Client: The target is an ATP-dependent zinc protease from a Candidatus Woesearchaeota archaeon.

Target sequence: MKRPTIGLSEKVKIQGREVAAKVDTGASRCSIDLNLAAVLHLGPIIGIRDYRNAHGTTTRPVIRAKLEVGGKRFNAIFNVVDRKRLKYKVLIGESIIRRGKFIIDPIRK

Starting minibinder: QKLEDMSEEELIELVEEEMKYLGFPPDLFKMFLEFFKAQLKSLFKKKKKGGDSDKGKRKIKDLMINFFETMRKFAKKFRKQ

Here is the predicted structure of the unmutated complex.
Amino acid sequence: MKRPTIGLSEKVKIQGREVAAKVDTGASRCSIDLNLAAVLHLGPIIGIRDYRNAHGTTTRPVIRAKLEVGGKRFNAIFNVVDRKRLKYKVLIGESIIRRGKFIIDPIRK
Amino acid sequence: QKLEDMSEEELIELVEEEMKYLGFPPDLFKMFLEFFKAQLKSLFKKKKKGGDSDKGKRKIKDLMINFFETMRKFAKKFRKQ
């Protein structure tokens, strides 16, 4: 049984638009930059969830969007966060890595 | 006043006024407001570039209705203290 391989970063599609994403095994849920989510017209907000990082816990809105990564399509939930100053506006979290049954190759480009 | 006829600035002011009495924690208030502002700016940008004026007005009206419904729904979580 062949499992698809993805790298530590990937080109993904969100609602049909191509975006660079970081693959983050340390994050349970995907995240997306609030400005990008707005430009893509994502929404409605479907909930609020605790968002934990190295600096503590905050509460963040979550949205649903169609995601294509590693040749597979998902209806995924994203935390809406401010990633204005970060290289990757999208994080792919553990939930999607598990659902896609992806193998992660850290030297893949 | 009809939502679809309001300016971007008028809509932002309306939302800010409605939100400040809902009791959200400051960080969440800021995140909701910033996300709303970004969504609204994107819709007004498309409206200015031409295209279907009635479609643009409808999208803005839908954004406002959905946003207020969402805010009122989630504000209940913070009023139970």

Consultant: All structures and binding outcomes here are computational estimates, and none has been measured.

Client: The first round is F35→R. Binder F35, on helix 2, rests against target L34, A37, A38, I45 and V80. What does this mutation do to affinity?

Consultant: It lowers predicted affinity sharply, and no reliable bound arrangement emerges. The likely cause is a charge forced into a hydrophobic pocket. The starting design remains our reference, the best so far, on which each round builds.

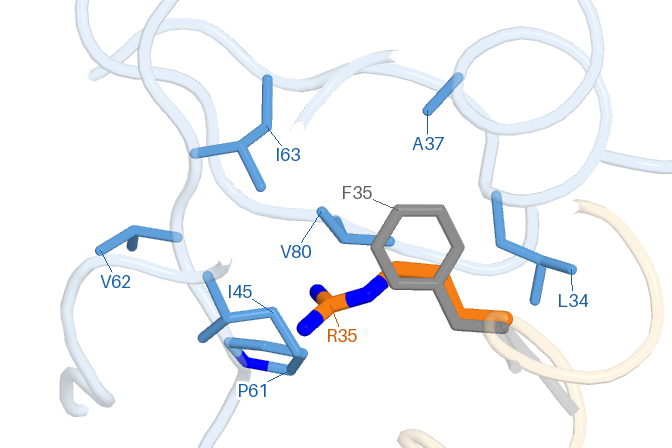
F35→R laid onto the reference pose, with the old side chain gray, the new one orange and target residues, including L34, I45 and V80, blue. In every panel, a dashed line is a polar contact in that particular model; the text counts only contacts that most of the models share.

Client: Binder K77 and F78, on helix 3, both touch target I48. Compared with the reference, do K77→L and F78→V improve binding?

Consultant: No, predicted binding declines. L77 only grazes I48, V78 has no lasting contact, and binder L28 loses I48 too. The shorter side chains probably leave that isoleucine poorly covered, though their effects can't be separated.

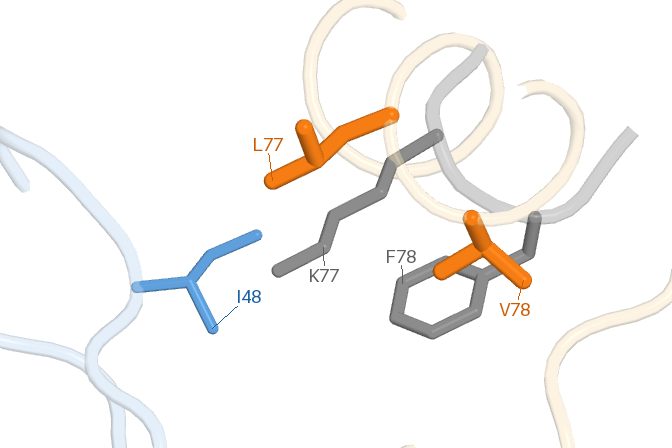
K77→L and F78→V beside target I48.

Client: Next are F35→Y, in the pocket, and A38→I, where the binder's alanine just brushes target L34, N35 and A38. Can the pair be regarded as beneficial?

Consultant: No, it is predicted to be detrimental. Y35 keeps target A37 and A38 and hydrogen-bonds to the L42 backbone, but loses L34, I45 and V80. Binder I38 meets target N35, A38 and V39. The hydroxyl may draw the ring out of the pocket, or the added bulk at 38 may interfere.

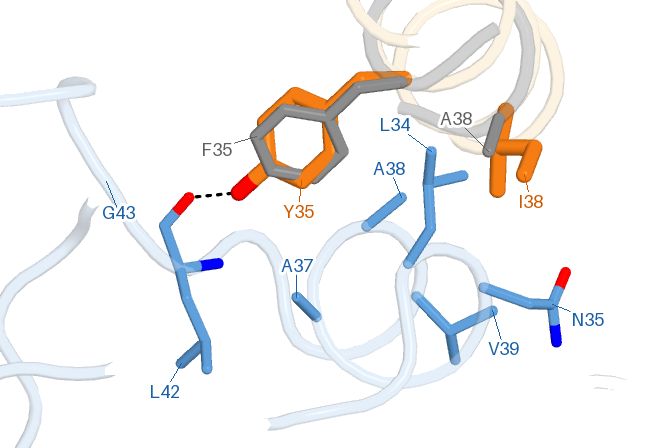
F35→Y and A38→I among target N35, A37, A38, V39 and L42.

Client: Binder Q39 lies against target A38, and binder T70 against target I45. What do Q39→F and T70→I do to affinity?

Consultant: They lower it greatly in the prediction, leaving no trustworthy pose to inspect. Both replace polar side chains with larger hydrophobic ones, so crowding at either position is plausible.

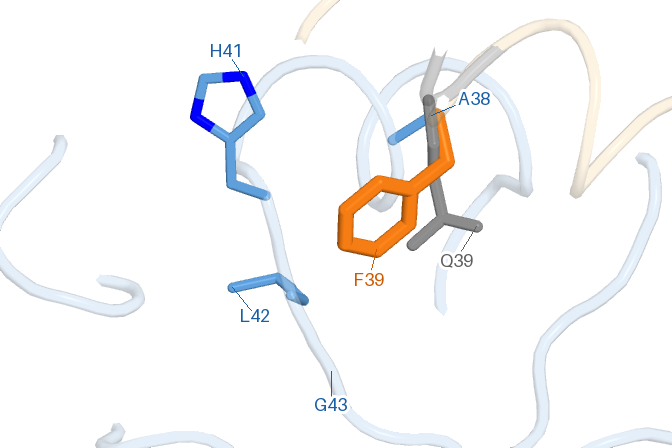
Q39→F near target A38, H41 and L42.

Client: Now come L3→P, in a binder loop with no stable target contact, and M31→H, whose methionine touches target L34, P61 and V81. Does this version bind better than the reference?

Consultant: Yes, predicted binding improves, and it becomes the reference. H31 keeps only V81. Binder L28 and F78 let go of target I48, while L28 gains target T57, T58 and a backbone-to-backbone hydrogen bond with T59. A better fit along that strand may explain the gain, but neither mutation can be credited alone.

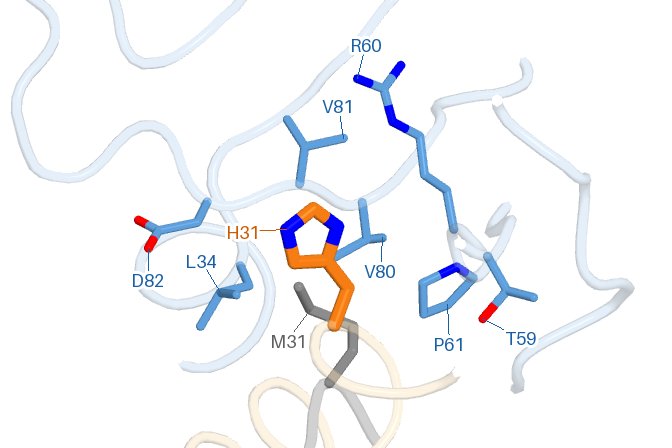
M31→H near target L34, R60, P61 and V81.

Client: Binder F35 now also reaches target P61 and I63, and binder F74 touches target I48. Are F35→W and F74→H beneficial?

Consultant: No, they are predicted to be highly detrimental. W35 retains only target I45, P61 and V80, H74 stays on I48, and the backbone bond to target T59 disappears. Tryptophan may be too large for the pocket, though the more polar histidine could contribute.

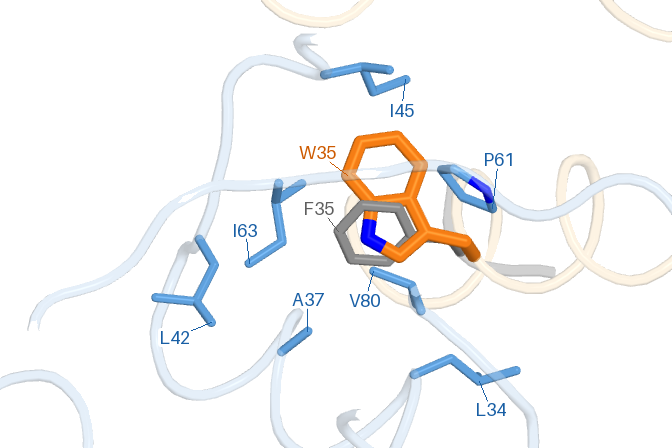
F35→W among target L34, I45, P61 and V80.

Client: Binder F32 contacts target I45, I48 and P61, and binder F74 shares I48. How do F32→M and F74→I affect affinity?

Consultant: They raise predicted affinity, and both are carried forward. M32 keeps I45 and P61, and I74 keeps I48. Binder L28 trades target T57, T58 and its backbone bond for I48 and R60, while binder H31 hydrogen-bonds to R60. Replacing two rigid rings with slimmer hydrophobic groups may let the helices settle more comfortably.

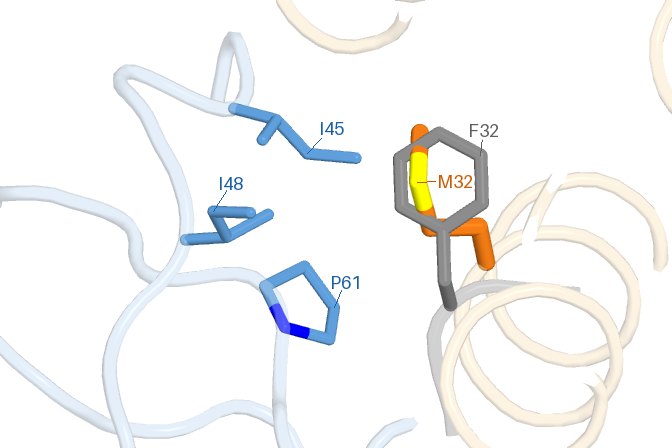
F32→M beside target I45, I48 and P61.

Client: Binder S42 scarcely reaches target A38, V39 and H41. Does S42→V improve on the reference?

Consultant: Yes, computed binding improves, and the reference takes on V42. It sits against target A38 and V39, probably because its branched hydrocarbon suits that nonpolar helix surface better than a small hydroxyl group does.

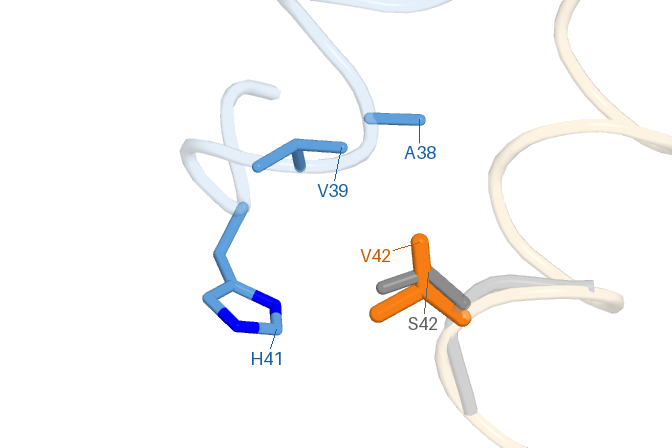
S42→V beside target A38, V39 and H41.

Client: Binder Q39 still leans on target A38. Can Q39→M be considered beneficial?

Consultant: No, it is modelled as detrimental. M39 touches the same alanine, so the contacts don't explain the loss. Glutamine's polar end may suit this spot, which would also fit the earlier result involving phenylalanine.

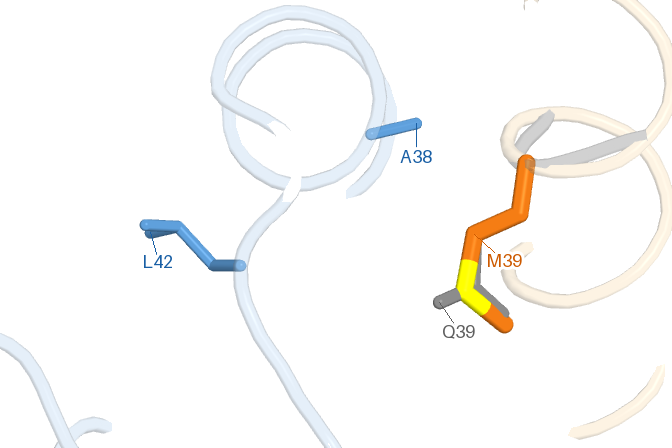
Q39→M near target A38 and L42.

Client: Binder T70 touches target I45, while binder F78 now only skims target I48. What do T70→S and F78→L do to affinity?

Consultant: They raise it in the prediction, and both join the reference. S70 stays against I45 and hydrogen-bonds to its backbone, L78 settles onto I48, and binder I74 gains target G47. Helix 3 probably fits more closely, through either mutation or both.

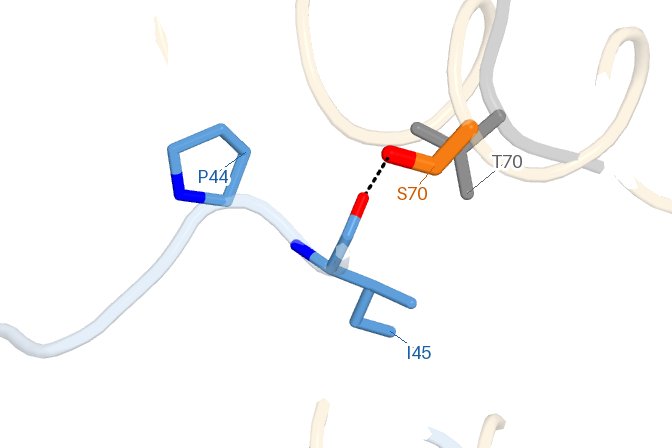
T70→S beside target P44 and I45.

Client: Neither F29 nor F68 of the binder makes lasting contact with the target. Is binding better with F29→Q and F68→L?

Consultant: No, predicted binding is on a par, so the reference stands. Neither new residue engages the target. Binder H31 gains a hydrogen bond to target T58, perhaps offsetting losses that include a salt bridge between binder D27 and target R60.

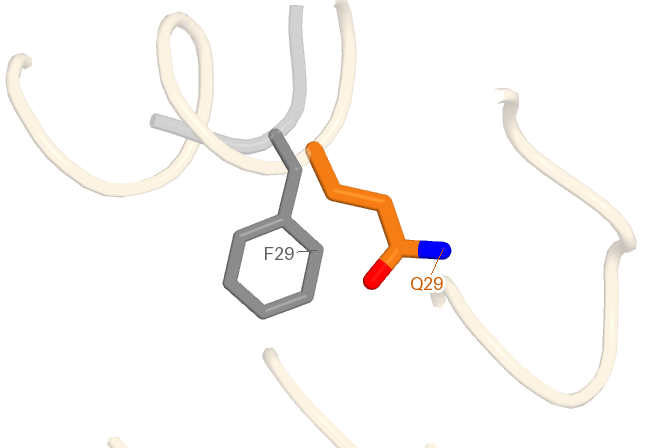
F29→Q, with no target residue close enough to draw.

Client: Binder Q1 has no stable contact, and binder E34 touches target L34. Are Q1→M and E34→A beneficial?

Consultant: No, they are predicted to be inconsequential and aren't kept. M1 stays free, and A34 still touches the leucine, suggesting that this contact needs only the base of the side chain.

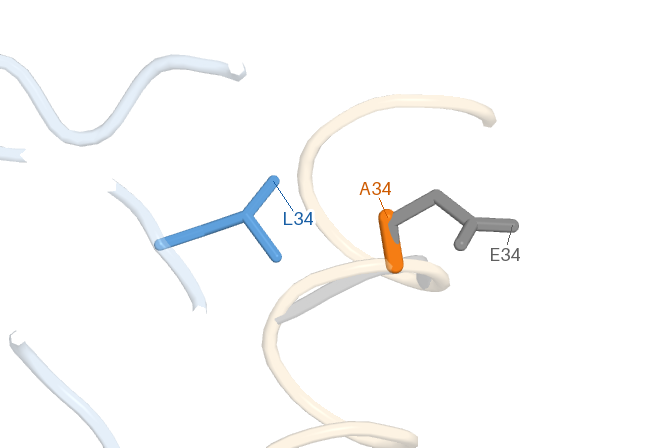
E34→A beside target L34.

Client: What happens to affinity when E34→A, against that same leucine, comes with Y21→E, at a noncontacting position on binder helix 1?

Consultant: Nothing meaningful; predicted affinity holds steady and the reference is unchanged. E21 finds no target partner, and A34 again preserves the contact, so the charge at 34 appears dispensable.

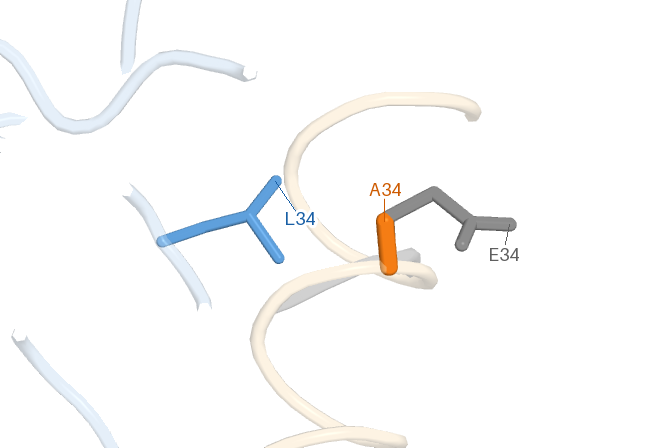
E34→A with target L34 alongside.

Client: And does E34→A improve binding when paired with F68→L, where the binder's phenylalanine is off the interface?

Consultant: No, computed binding matches the reference, which stays. A34 holds target L34, and L68 remains unengaged. Alanine seems tolerated at 34 without adding anything.

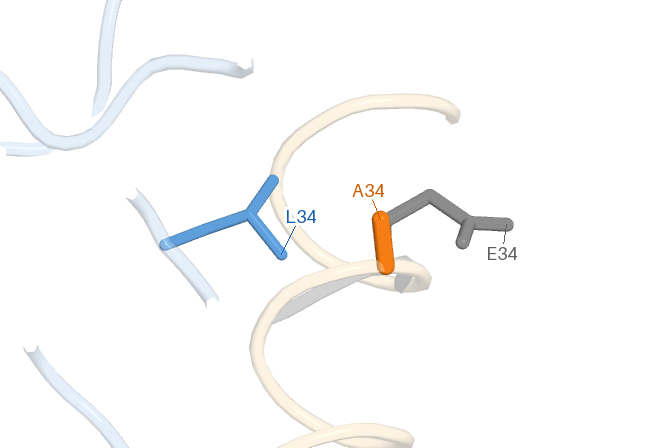
E34→A next to target L34.

Client: Binder H31 hydrogen-bonds to target R60 and lies against R60, P61 and V81. Is H31→N beneficial alongside Y21→E, away from the interface?

Consultant: No, the pair is inconsequential in the prediction and is set aside. E21 stays free, while N31 keeps V81 and hydrogen-bonds to the target T59 backbone. Binder L28 regains its own backbone bond to T59 but leaves target I48, and binder D27 loses its salt bridge. One polar network apparently substitutes for another.

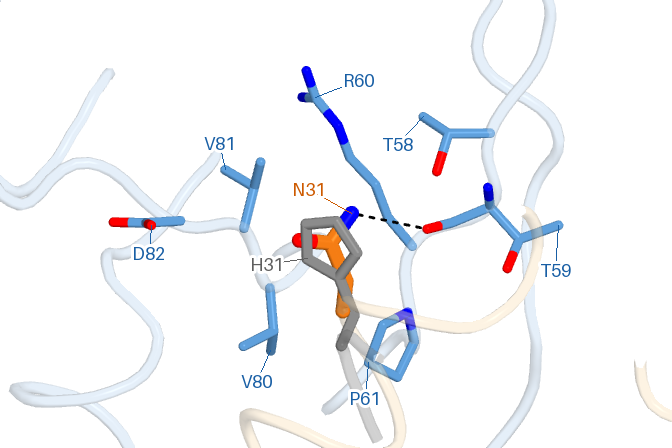
H31→N near target T59, R60, P61 and V81.

Client: Binder A38 only brushes target L34, N35 and A38, and binder N66 grazes target P44. What do A38→F and N66→I do to affinity?

Consultant: They lower predicted affinity. F38 presses on target L34 and N35, and I66 on P44, but binder D27 loses its salt bridge and binder E34 its leucine contact. Extra bulk may displace the binder, although neither round that enlarges position 38 isolates that change.

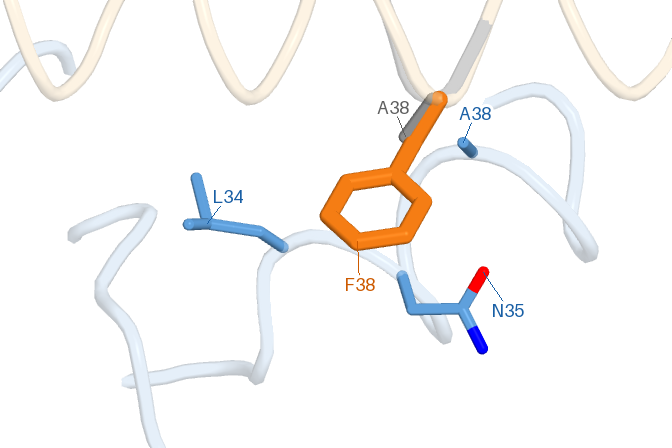
A38→F beside target L34, N35 and A38.

Client: Binder K47, on helix 2, has no persistent target contact. Does K47→L bind better than the reference?

Consultant: No, predicted binding is comparable, and lysine stays. Leucine makes no lasting contact either, so its hydrophobic surface presumably has nothing on the target to cover.

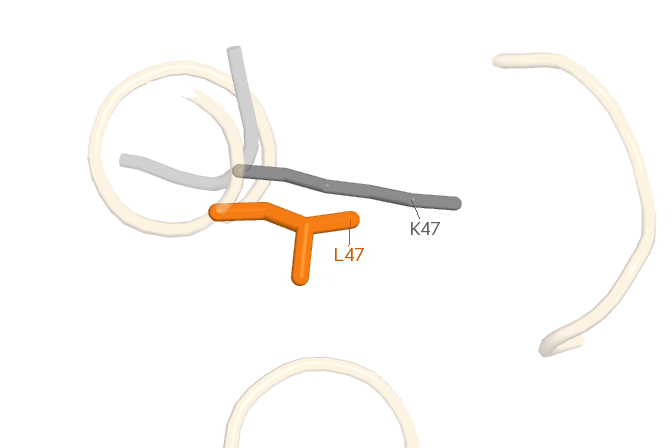
K47→L, with no target residue near enough to show.

Client: Binder M71 and A75, on helix 3, also lack stable contacts. Can M71→N and A75→G be regarded as beneficial?

Consultant: No, they are modelled as inconsequential and aren't adopted. Neither new residue engages the target. Binder I74 loses target G47, which suggests that contact is a minor one.

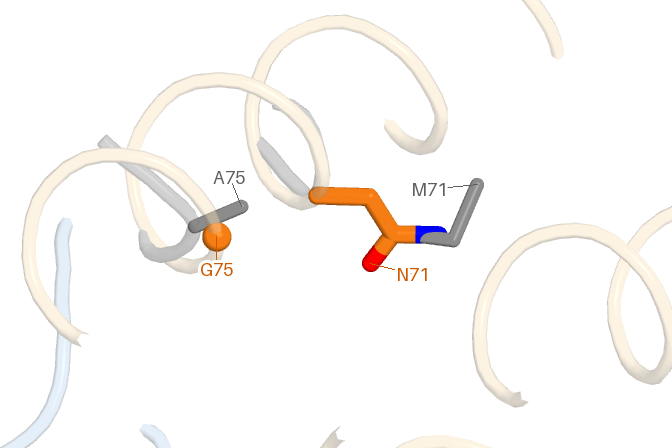
M71→N and A75→G, with no target residue within drawing range.

Client: Binder F35 sits among target L34, A37, A38, I45 and V80. What does F35→K do to affinity?

Consultant: It lowers predicted affinity drastically, with no dependable bound pose. As with arginine, the likely problem is stripping water from a charged group in a nonpolar pocket while also losing the ring that fills it.

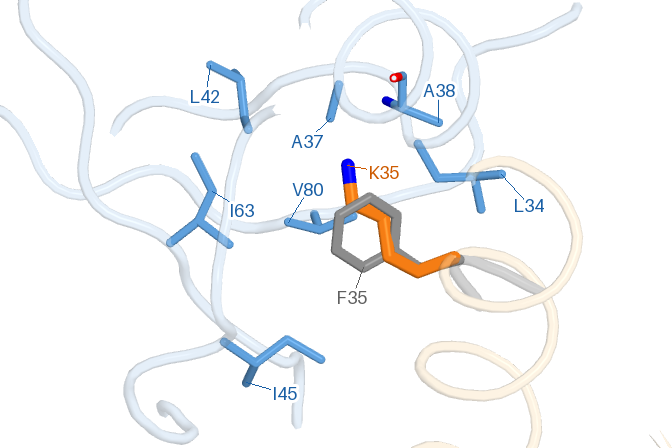
F35→K laid onto the reference pose, among target L34, A37, A38, I45 and V80.

Client: Which design is best overall?

Consultant: The one carrying L3→P, M31→H, F32→M, S42→V, T70→S, F74→I and F78→L. It is predicted to bind far better than the start, with a confidently modelled interface.

Final sequence: QKPEDMSEEELIELVEEEMKYLGFPPDLFKHMLEFFKAQLKVLFKKKKKGGDSDKGKRKIKDLMINFFESMRKIAKKLRKQ

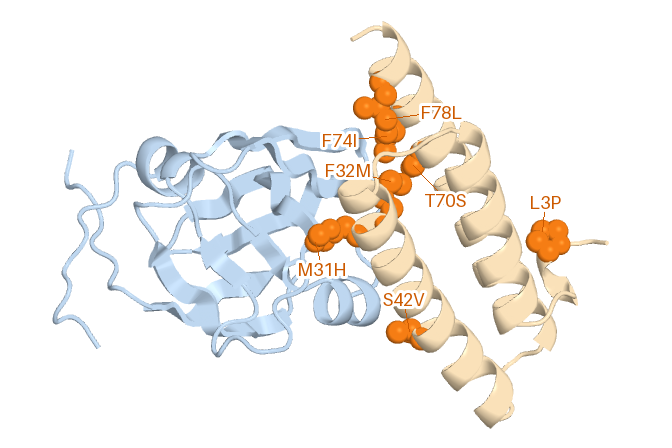
The whole final complex, with the target pale blue, the binder pale orange and side chains that differ from the start as orange spheres.

Client: What does this target want from a binder?

Consultant: The predictions favor phenylalanine at binder position 35, in the pocket formed by target L34, A37, A38, I45 and V80. Around it they favor moderately sized hydrophobic side chains: binder V42 on target A38 and V39, binder M32 on target I45 and P61, and binder L28, I74 and L78 around target I48. Only the gain from V42 is isolated; the other gains come from pairs.

Polar groups complete the modelled interface. Binder D27 and H31 engage target R60, binder S70 bonds to the target I45 backbone, and binder K46 to target H41. On the binder, glutamine is preferred at 39, while asparagine at 31 and alanine at 34 appear tolerated.

The predictions argue against positive charge at binder position 35 and methionine at 39. With less certainty, because the mutations come in pairs, they disfavor tyrosine or tryptophan at 35, bulky hydrophobic residues at 38, 39, 66 or 70, and leucine at 77 with valine at 78. Mutations confined to positions off the interface bring no predicted gain.